The target is a four helix bundle protein from Bacteroidota.

Target sequence: MKQVFDLEERMANYSALVLSFCDSIQKTYAGSTIANQLTRSGISVALNYAEAQSAESRKDFVHKMKISLKESRESYMCLRIISKSSLQKSDEMLLNLLKETNELISILVKSIETAKRNLENGNK

Starting nanobody binder, numbered sequentially along the chain: EVQLQASGGGLVQAGGSLRLSCAASRSISDFTVVGWYRQAPGKQRELVASILSDGLIIYPDSVKGRFAISRDNAENTVYLQMNSLKPEDTAVYYCNTWIYGQGDFWGQGTQVTVSS

All structures and binding outcomes here are computed from modeled complexes, not measured.

With leucine 52 changed to tyrosine and glycine 101 to threonine, would the binder be predicted to hold the target more firmly?

Result: No, far less firmly, so the starting design remains the running best. Leu52, in the binder's CDR2 loop, rests against target Leu98, while Gly101 in CDR3 only grazes target Glu103. The mutant yields no reliable modeled complex. A bulky ring may crowd the leucine pairing, but either mutation could be responsible.

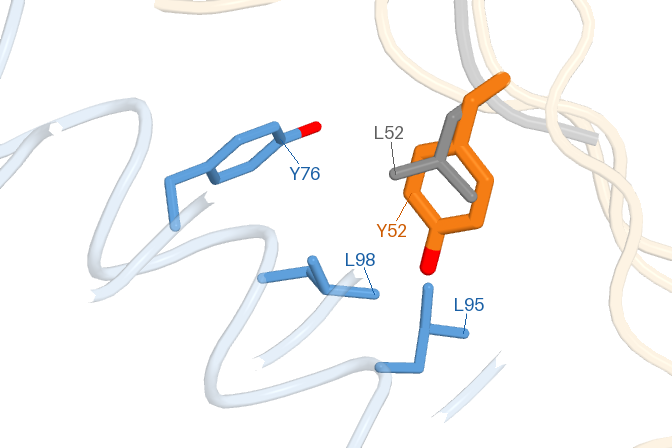
Leucine 52 to tyrosine, overlaid on the earlier pose near target Tyr76, Leu95 and Leu98, with the old side chain gray, the new one orange and target residues blue. These views use one predicted model apiece and draw its polar contacts as dashes; some don't hold up in repeat predictions, and the text doesn't count them.

Would changing the binder's leucine 52 to lysine and leucine 56 to phenylalanine disrupt predicted binding?

Result: Yes, severely, and both mutations are dropped. Leu56, also in CDR2, lies against target Arg80, Ser83, Lys84 and Leu98, sharing that last partner with Leu52. No dependable pose emerges. A charge beside a hydrophobic patch could be costly, as could a rigid ring in place of leucine.

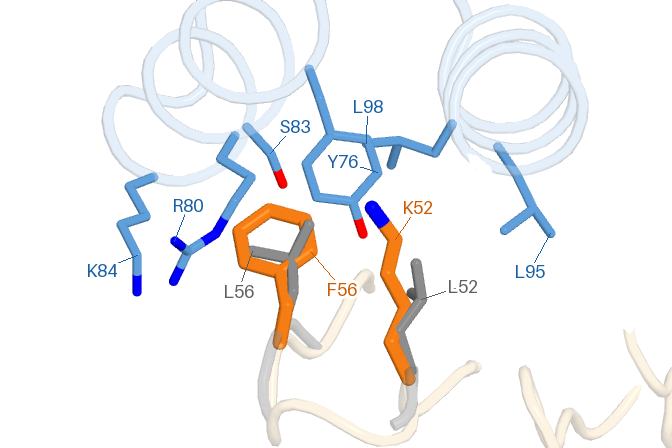
Leucine 52 to lysine and leucine 56 to phenylalanine, overlaid on the earlier pose near target Arg80, Ser83, Lys84 and Leu98.

Imagine a binder that differs from the running best only by valine 33 to serine and serine 53 to asparagine. How would its predicted affinity compare?

Result: It is higher, and this mutant becomes the running best. In CDR1, Val33 leans on target Lys99, which the smaller Ser33 hardly reaches. In CDR2, Ser53 has no consistent partner, whereas Asn53 brushes target Asn102.

Elsewhere, binder Thr32 meets target Asn102, binder Ser50 meets target Leu95, and binder Trp98 gains a hydrogen bond to target Glu103, although binder Lys64 loses its bond to target Ser86. The benefit may come from these neighbors settling closer, and neither mutation can be credited alone.

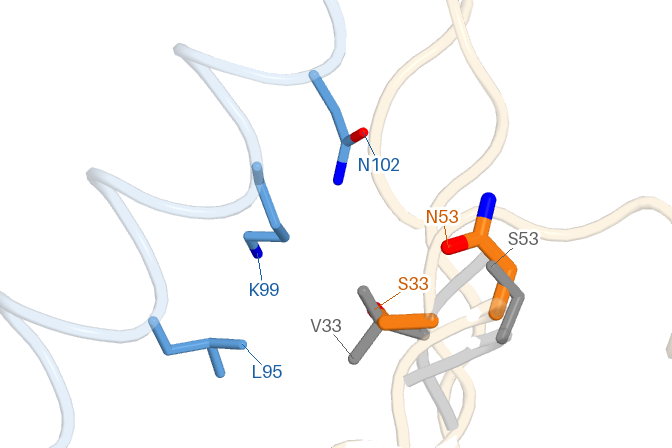
Valine 33 to serine and serine 53 to asparagine, with target Leu95, Lys99 and Asn102.

Is predicted binding diminished when the binder's aspartate 54 changes to serine?

Result: Yes, greatly, and Asp54 stays. This CDR2 residue sits against target Tyr76, hydrogen bonds to it, and forms a salt bridge with target Arg80. With serine, the binder cannot be placed reliably. The shorter, neutral side chain cannot pair charges with arginine, which probably weakens an anchor for the loop.

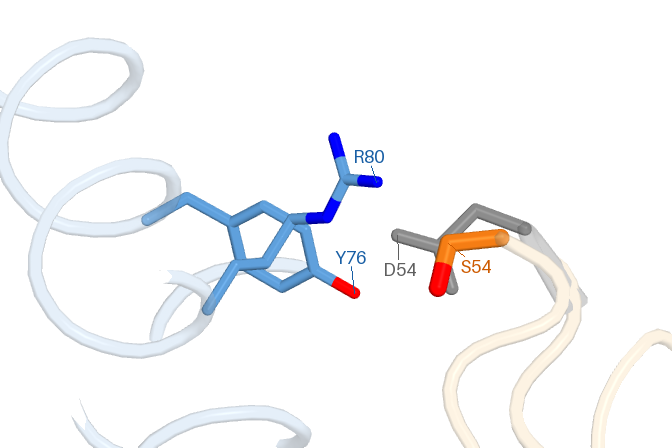
Aspartate 54 to serine, overlaid on the earlier pose beside target Tyr76 and Arg80.

Would changing glycine 101 to tyrosine give the binder a firmer predicted hold?

Result: No, a looser one, so Gly101 is retained. Its backbone hydrogen bonds to target Glu103. Tyr101 keeps that bond and adds contact with target Ile107 and Lys110, so the contacts do not explain the decline. Perhaps CDR3 benefits from glycine's backbone freedom.

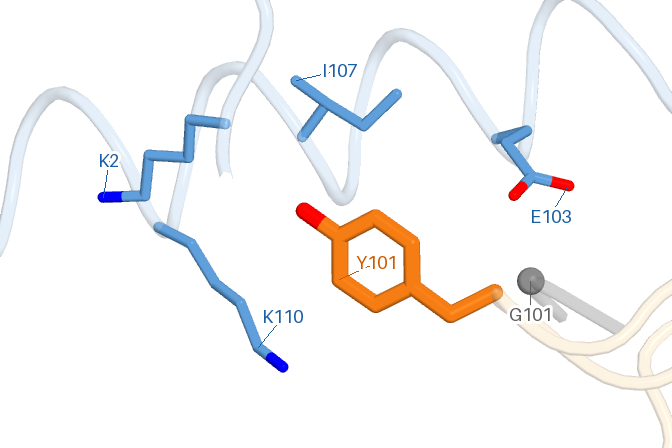
Glycine 101 to tyrosine, with target Glu103, Ile107 and Lys110.

Would aspartate 54 to serine, together with isoleucine 57 to phenylalanine, disrupt the binder's modeled binding?

Result: Yes, and neither mutation is kept. Ser54 preserves the hydrogen bond and packing with target Tyr76 but loses the salt bridge to target Arg80. In CDR2, Ile57 skims target Ser83, while Phe57 has no lasting contact. The binder shifts: its Thr32 trades packing on target Asn102 for a backbone hydrogen bond and meets target Glu103, its Leu52 gains target Lys99, and its Ser50 and Leu52 leave target Leu95.

The setback is milder than with Ser54 alone, so Phe57 appears to compensate in part, for reasons the contacts leave unclear.

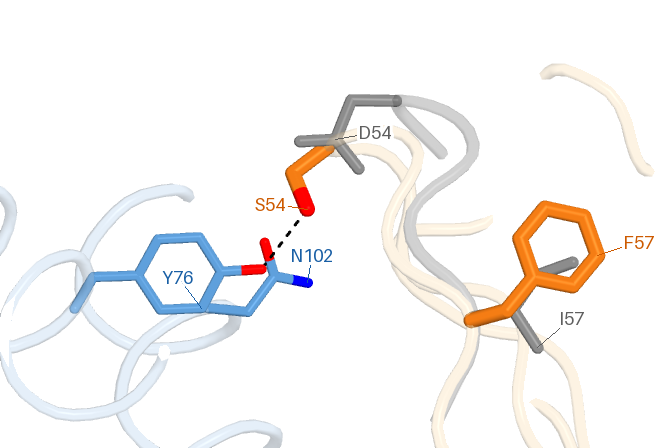
Aspartate 54 to serine and isoleucine 57 to phenylalanine, with the old binder overlaid on the new pose near target Tyr76 and Asn102.

Suppose the running best takes leucine 56 to arginine and tyrosine 100 to histidine. How would its computed affinity compare?

Result: It is far lower, and the mutant is set aside. Binder Leu56 touches target Arg80, Ser83 and Leu98, and Tyr100 in CDR3 covers target Glu103, Ser106 and Ile107. No convincing complex forms. Arg56 may be repelled by target Arg80, while histidine offers a smaller, more polar ring than tyrosine.

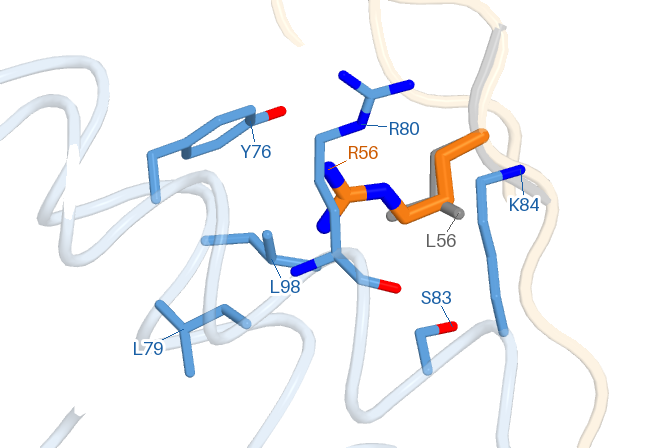
Leucine 56 to arginine, overlaid on the earlier pose near target Arg80, Ser83, Lys84 and Leu98.

Is expected binding diminished in the mutant with leucine 52 to phenylalanine and aspartate 54 to glutamate?

Result: Yes, sharply, and the running best stands. Binder Leu52 now touches both Leu95 and Leu98 of the target, and Asp54 holds target Tyr76 and Arg80. The mutant's placement is uncertain. Both mutations preserve chemical character but add size, suggesting that at least one position needs a close fit.

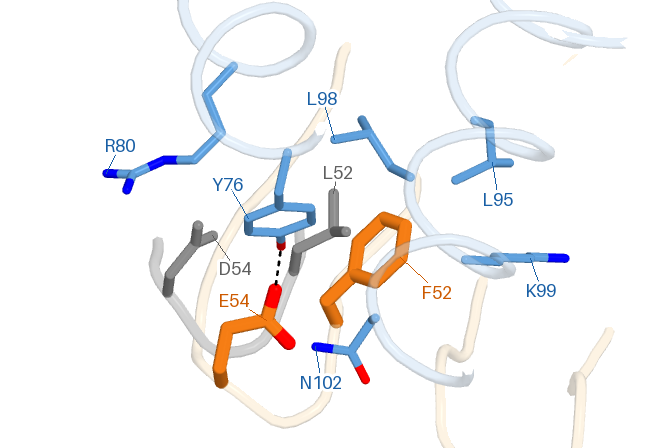
Leucine 52 to phenylalanine and aspartate 54 to glutamate, with target Tyr76, Arg80, Leu95 and Leu98.

With aspartate 54 changed to isoleucine and tryptophan 98 to glutamine, would the binder be expected to grip more tightly?

Result: No, much less tightly, so both are discarded. Trp98 in CDR3 lies across target Lys99 and Glu103 and hydrogen bonds to the latter. The model finds no trustworthy pose. Isoleucine cannot reproduce the polar bonds from Asp54 to target Tyr76 and Arg80, and glutamine lacks tryptophan's broad face, so both may contribute.

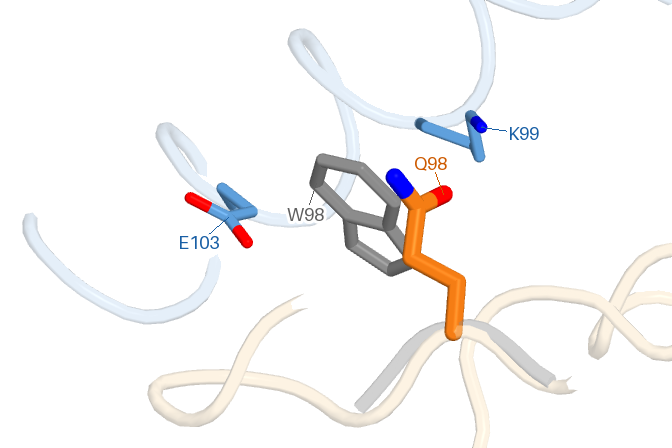
Tryptophan 98 to glutamine, overlaid on the earlier pose beside target Lys99 and Glu103.

Would changing the binder's isoleucine 58 to valine and tryptophan 98 to lysine disrupt predicted binding?

Result: Yes, badly, and neither carries forward. Ile58 in CDR2 sits against target Asp91 and Leu95, and the mutant has no settled pose. Valine shortens that hydrophobic reach. Lysine could in principle pair with target Glu103, but it gives up the Trp98 ring and puts a positive charge near target Lys99.

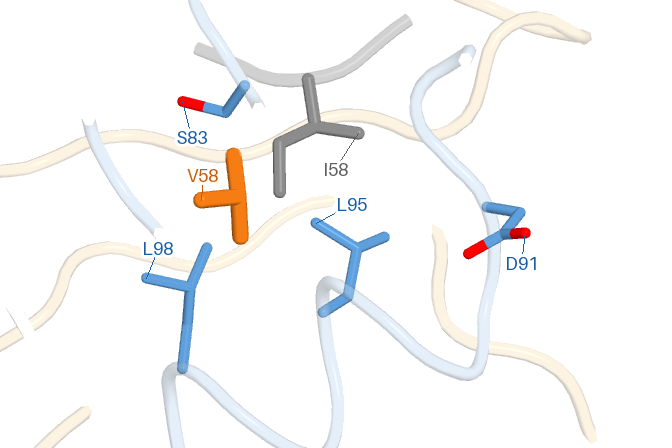
Isoleucine 58 to valine, with target Asp91, Leu95 and Leu98.

Picture the running best with leucine 52 to phenylalanine and asparagine 53 to leucine. How would its predicted affinity compare?

Result: It is much lower, and the pair is rejected. Binder Leu52 fits against target Leu95 and Leu98, while Asn53 only brushes target Asn102. Again no reliable complex appears. Phe52 is shared with an earlier poor mutant, which casts suspicion on the ring without clearing Leu53.

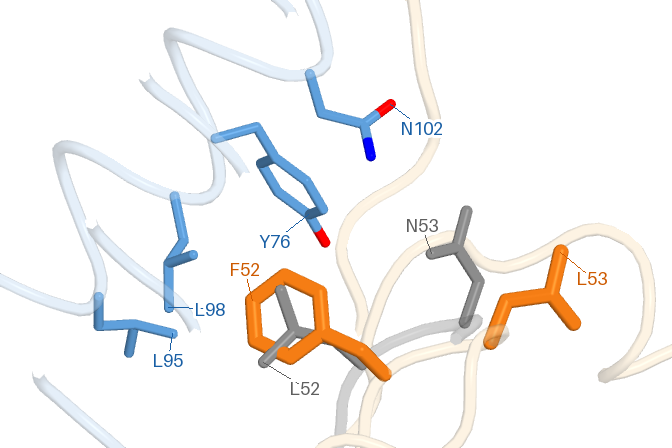
Leucine 52 to phenylalanine and asparagine 53 to leucine, with target Leu95, Leu98 and Asn102.

Is modeled binding diminished when the binder's serine 50 changes to lysine and isoleucine 58 to leucine?

Result: No, it is enhanced, making this the new running best. In CDR2, Ser50 touches target Leu95, whereas Lys50 lies against target Lys99, presumably through its hydrocarbon stem. Ile58 contacts target Asp91 and Leu95, whereas Leu58 reaches target Leu95 and Leu98.

The binder repositions. Its Leu52 leaves those two leucines for target Asn102, which its Thr32 releases, while its Pro60 gains target Leu95 and its Trp98 gains target Ser106. Leu58 seems to take over the hydrophobic role of Leu52, though this mutant cannot separate the two mutations.

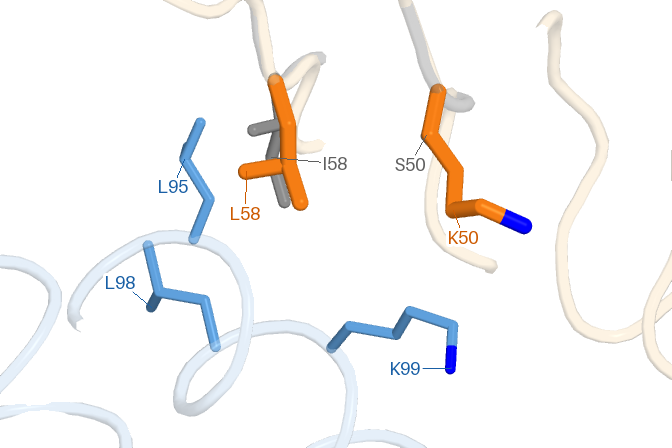
Serine 50 to lysine and isoleucine 58 to leucine, with the old binder overlaid on the new pose near target Leu95, Leu98 and Lys99.

Would changing lysine 50 to tryptophan and asparagine 53 to tyrosine tighten the binder's predicted hold?

Result: No, it loosens, so Lys50 and Asn53 remain. Trp50 still touches target Lys99. Asn53 now hydrogen bonds to target Asn102, and Tyr53 makes a backbone bond there and adds contact with target Ser106. However, framework Leu47 loses target Leu95, and binder Trp98 loses its hydrogen bond to target Glu103. The added bulk may pry these contacts apart.

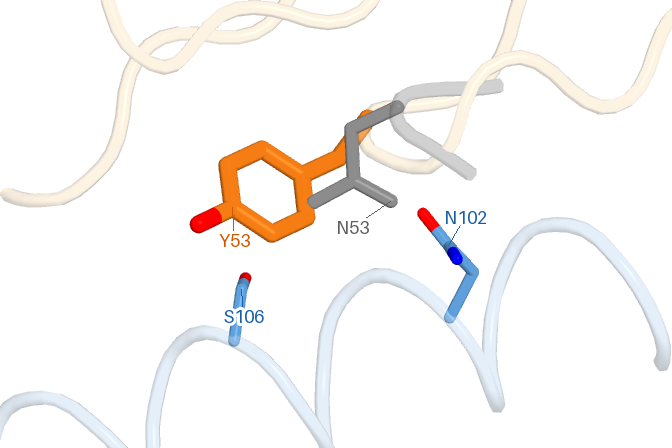
Asparagine 53 to tyrosine, with target Asn102 and Ser106.

Would changing the binder's leucine 58 to isoleucine disrupt computed binding?

Result: Yes, drastically, and Leu58 is kept. Its contacts with target Leu95 and Leu98 give way to an uncertain pose. Isoleucine serves in the earlier designs with Ser50, so the preference depends on context: alongside Lys50, leucine's branching farther from the backbone apparently fits better. It also follows that Lys50 alone does not account for the earlier gain.

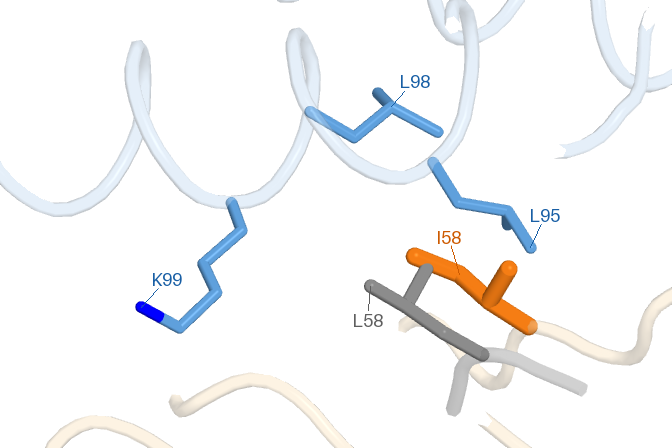
Leucine 58 to isoleucine, with target Leu95, Leu98 and Lys99.

Imagine a binder that differs from the running best only by tyrosine 59 to isoleucine. How would its expected affinity compare?

Result: It is higher, and Ile59 joins the running best. At the end of CDR2, Tyr59 grazes target Leu95, and Ile59 is only lightly in touch with target Asp91 and Leu95. The effect therefore looks indirect. Binder Thr32 gains a hydrogen bond to target Ser106 and binder Leu58 reaches target Lys99, while binder Leu56 leaves target Arg80 and binder Trp98 leaves target Ser106.

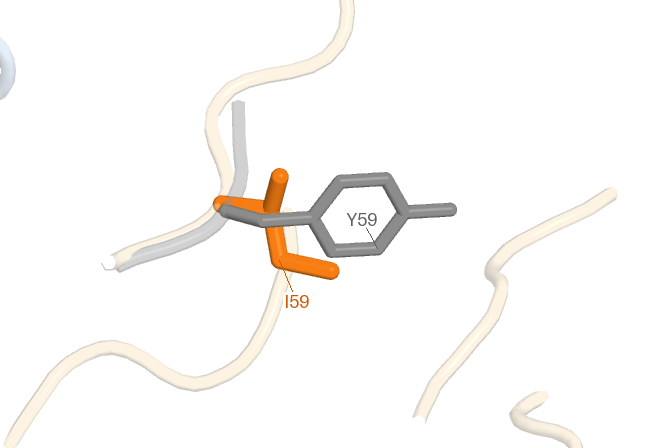
Tyrosine 59 to isoleucine, with no target residue close enough to be drawn.

Is predicted binding diminished in the mutant with leucine 52 to tyrosine and tyrosine 100 to arginine?

Result: Yes, heavily, and the running best is unchanged. Binder Leu52 now contacts target Tyr76 and Asn102, and binder Tyr100 rests on target Ile107 and Lys110. The mutant cannot be positioned with confidence. Tyr52 may be too large, and Arg100 would replace an aromatic face with a positive charge beside a lysine.

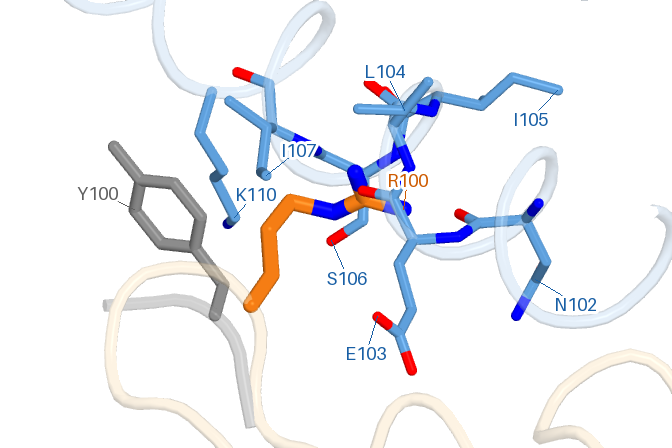
Tyrosine 100 to arginine, overlaid on the earlier pose near target Glu103, Ser106, Ile107 and Lys110.

The best design overall carries valine 33 to serine, serine 50 to lysine, serine 53 to asparagine, isoleucine 58 to leucine and tyrosine 59 to isoleucine. It is predicted to bind far better than the start, with a confidently modeled interface.

Final sequence: EVQLQASGGGLVQAGGSLRLSCAASRSISDFTSVGWYRQAPGKQRELVAKILNDGLILIPDSVKGRFAISRDNAENTVYLQMNSLKPEDTAVYYCNTWIYGQGDFWGQGTQVTVSS

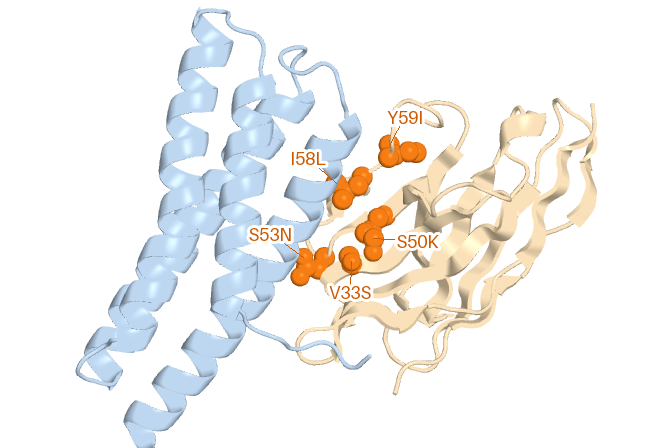
The whole final complex, with the target pale blue, the binder pale orange and side chains that differ from the start as orange spheres.

What does this target want from a binder?

The predictions favor aliphatic side chains over the target's helical patch at Leu95, Leu98 and Lys99. Binder Leu58 touches all three, supported by Leu47 and Pro60 at target Leu95, Leu56 at target Leu98 and Tyr76, and Lys50 at target Lys99. Binder Leu52 fits against target Tyr76 and Asn102, and Ile59 appears to help indirectly.

They also favor short polar groups at the margins: binder Asp54 hydrogen bonds to target Tyr76, although its earlier salt bridge is absent from the final model, and binder Thr32 bonds to target Ser106. Binder Asp61 makes a backbone hydrogen bond with target Asp91 despite their like charges. In CDR3, aromatic rings are favored, with Trp98 against target Glu103 and Ile107, and Tyr100 against target Ile107 and Lys110.

The clearest things to avoid in the binder are serine at 54, tyrosine at 101, and isoleucine at 58 alongside Lys50. Rings or positive charges at 52 and 56, and replacements for Trp98 or Tyr100, also look unfavorable, though each is tested only with a second mutation.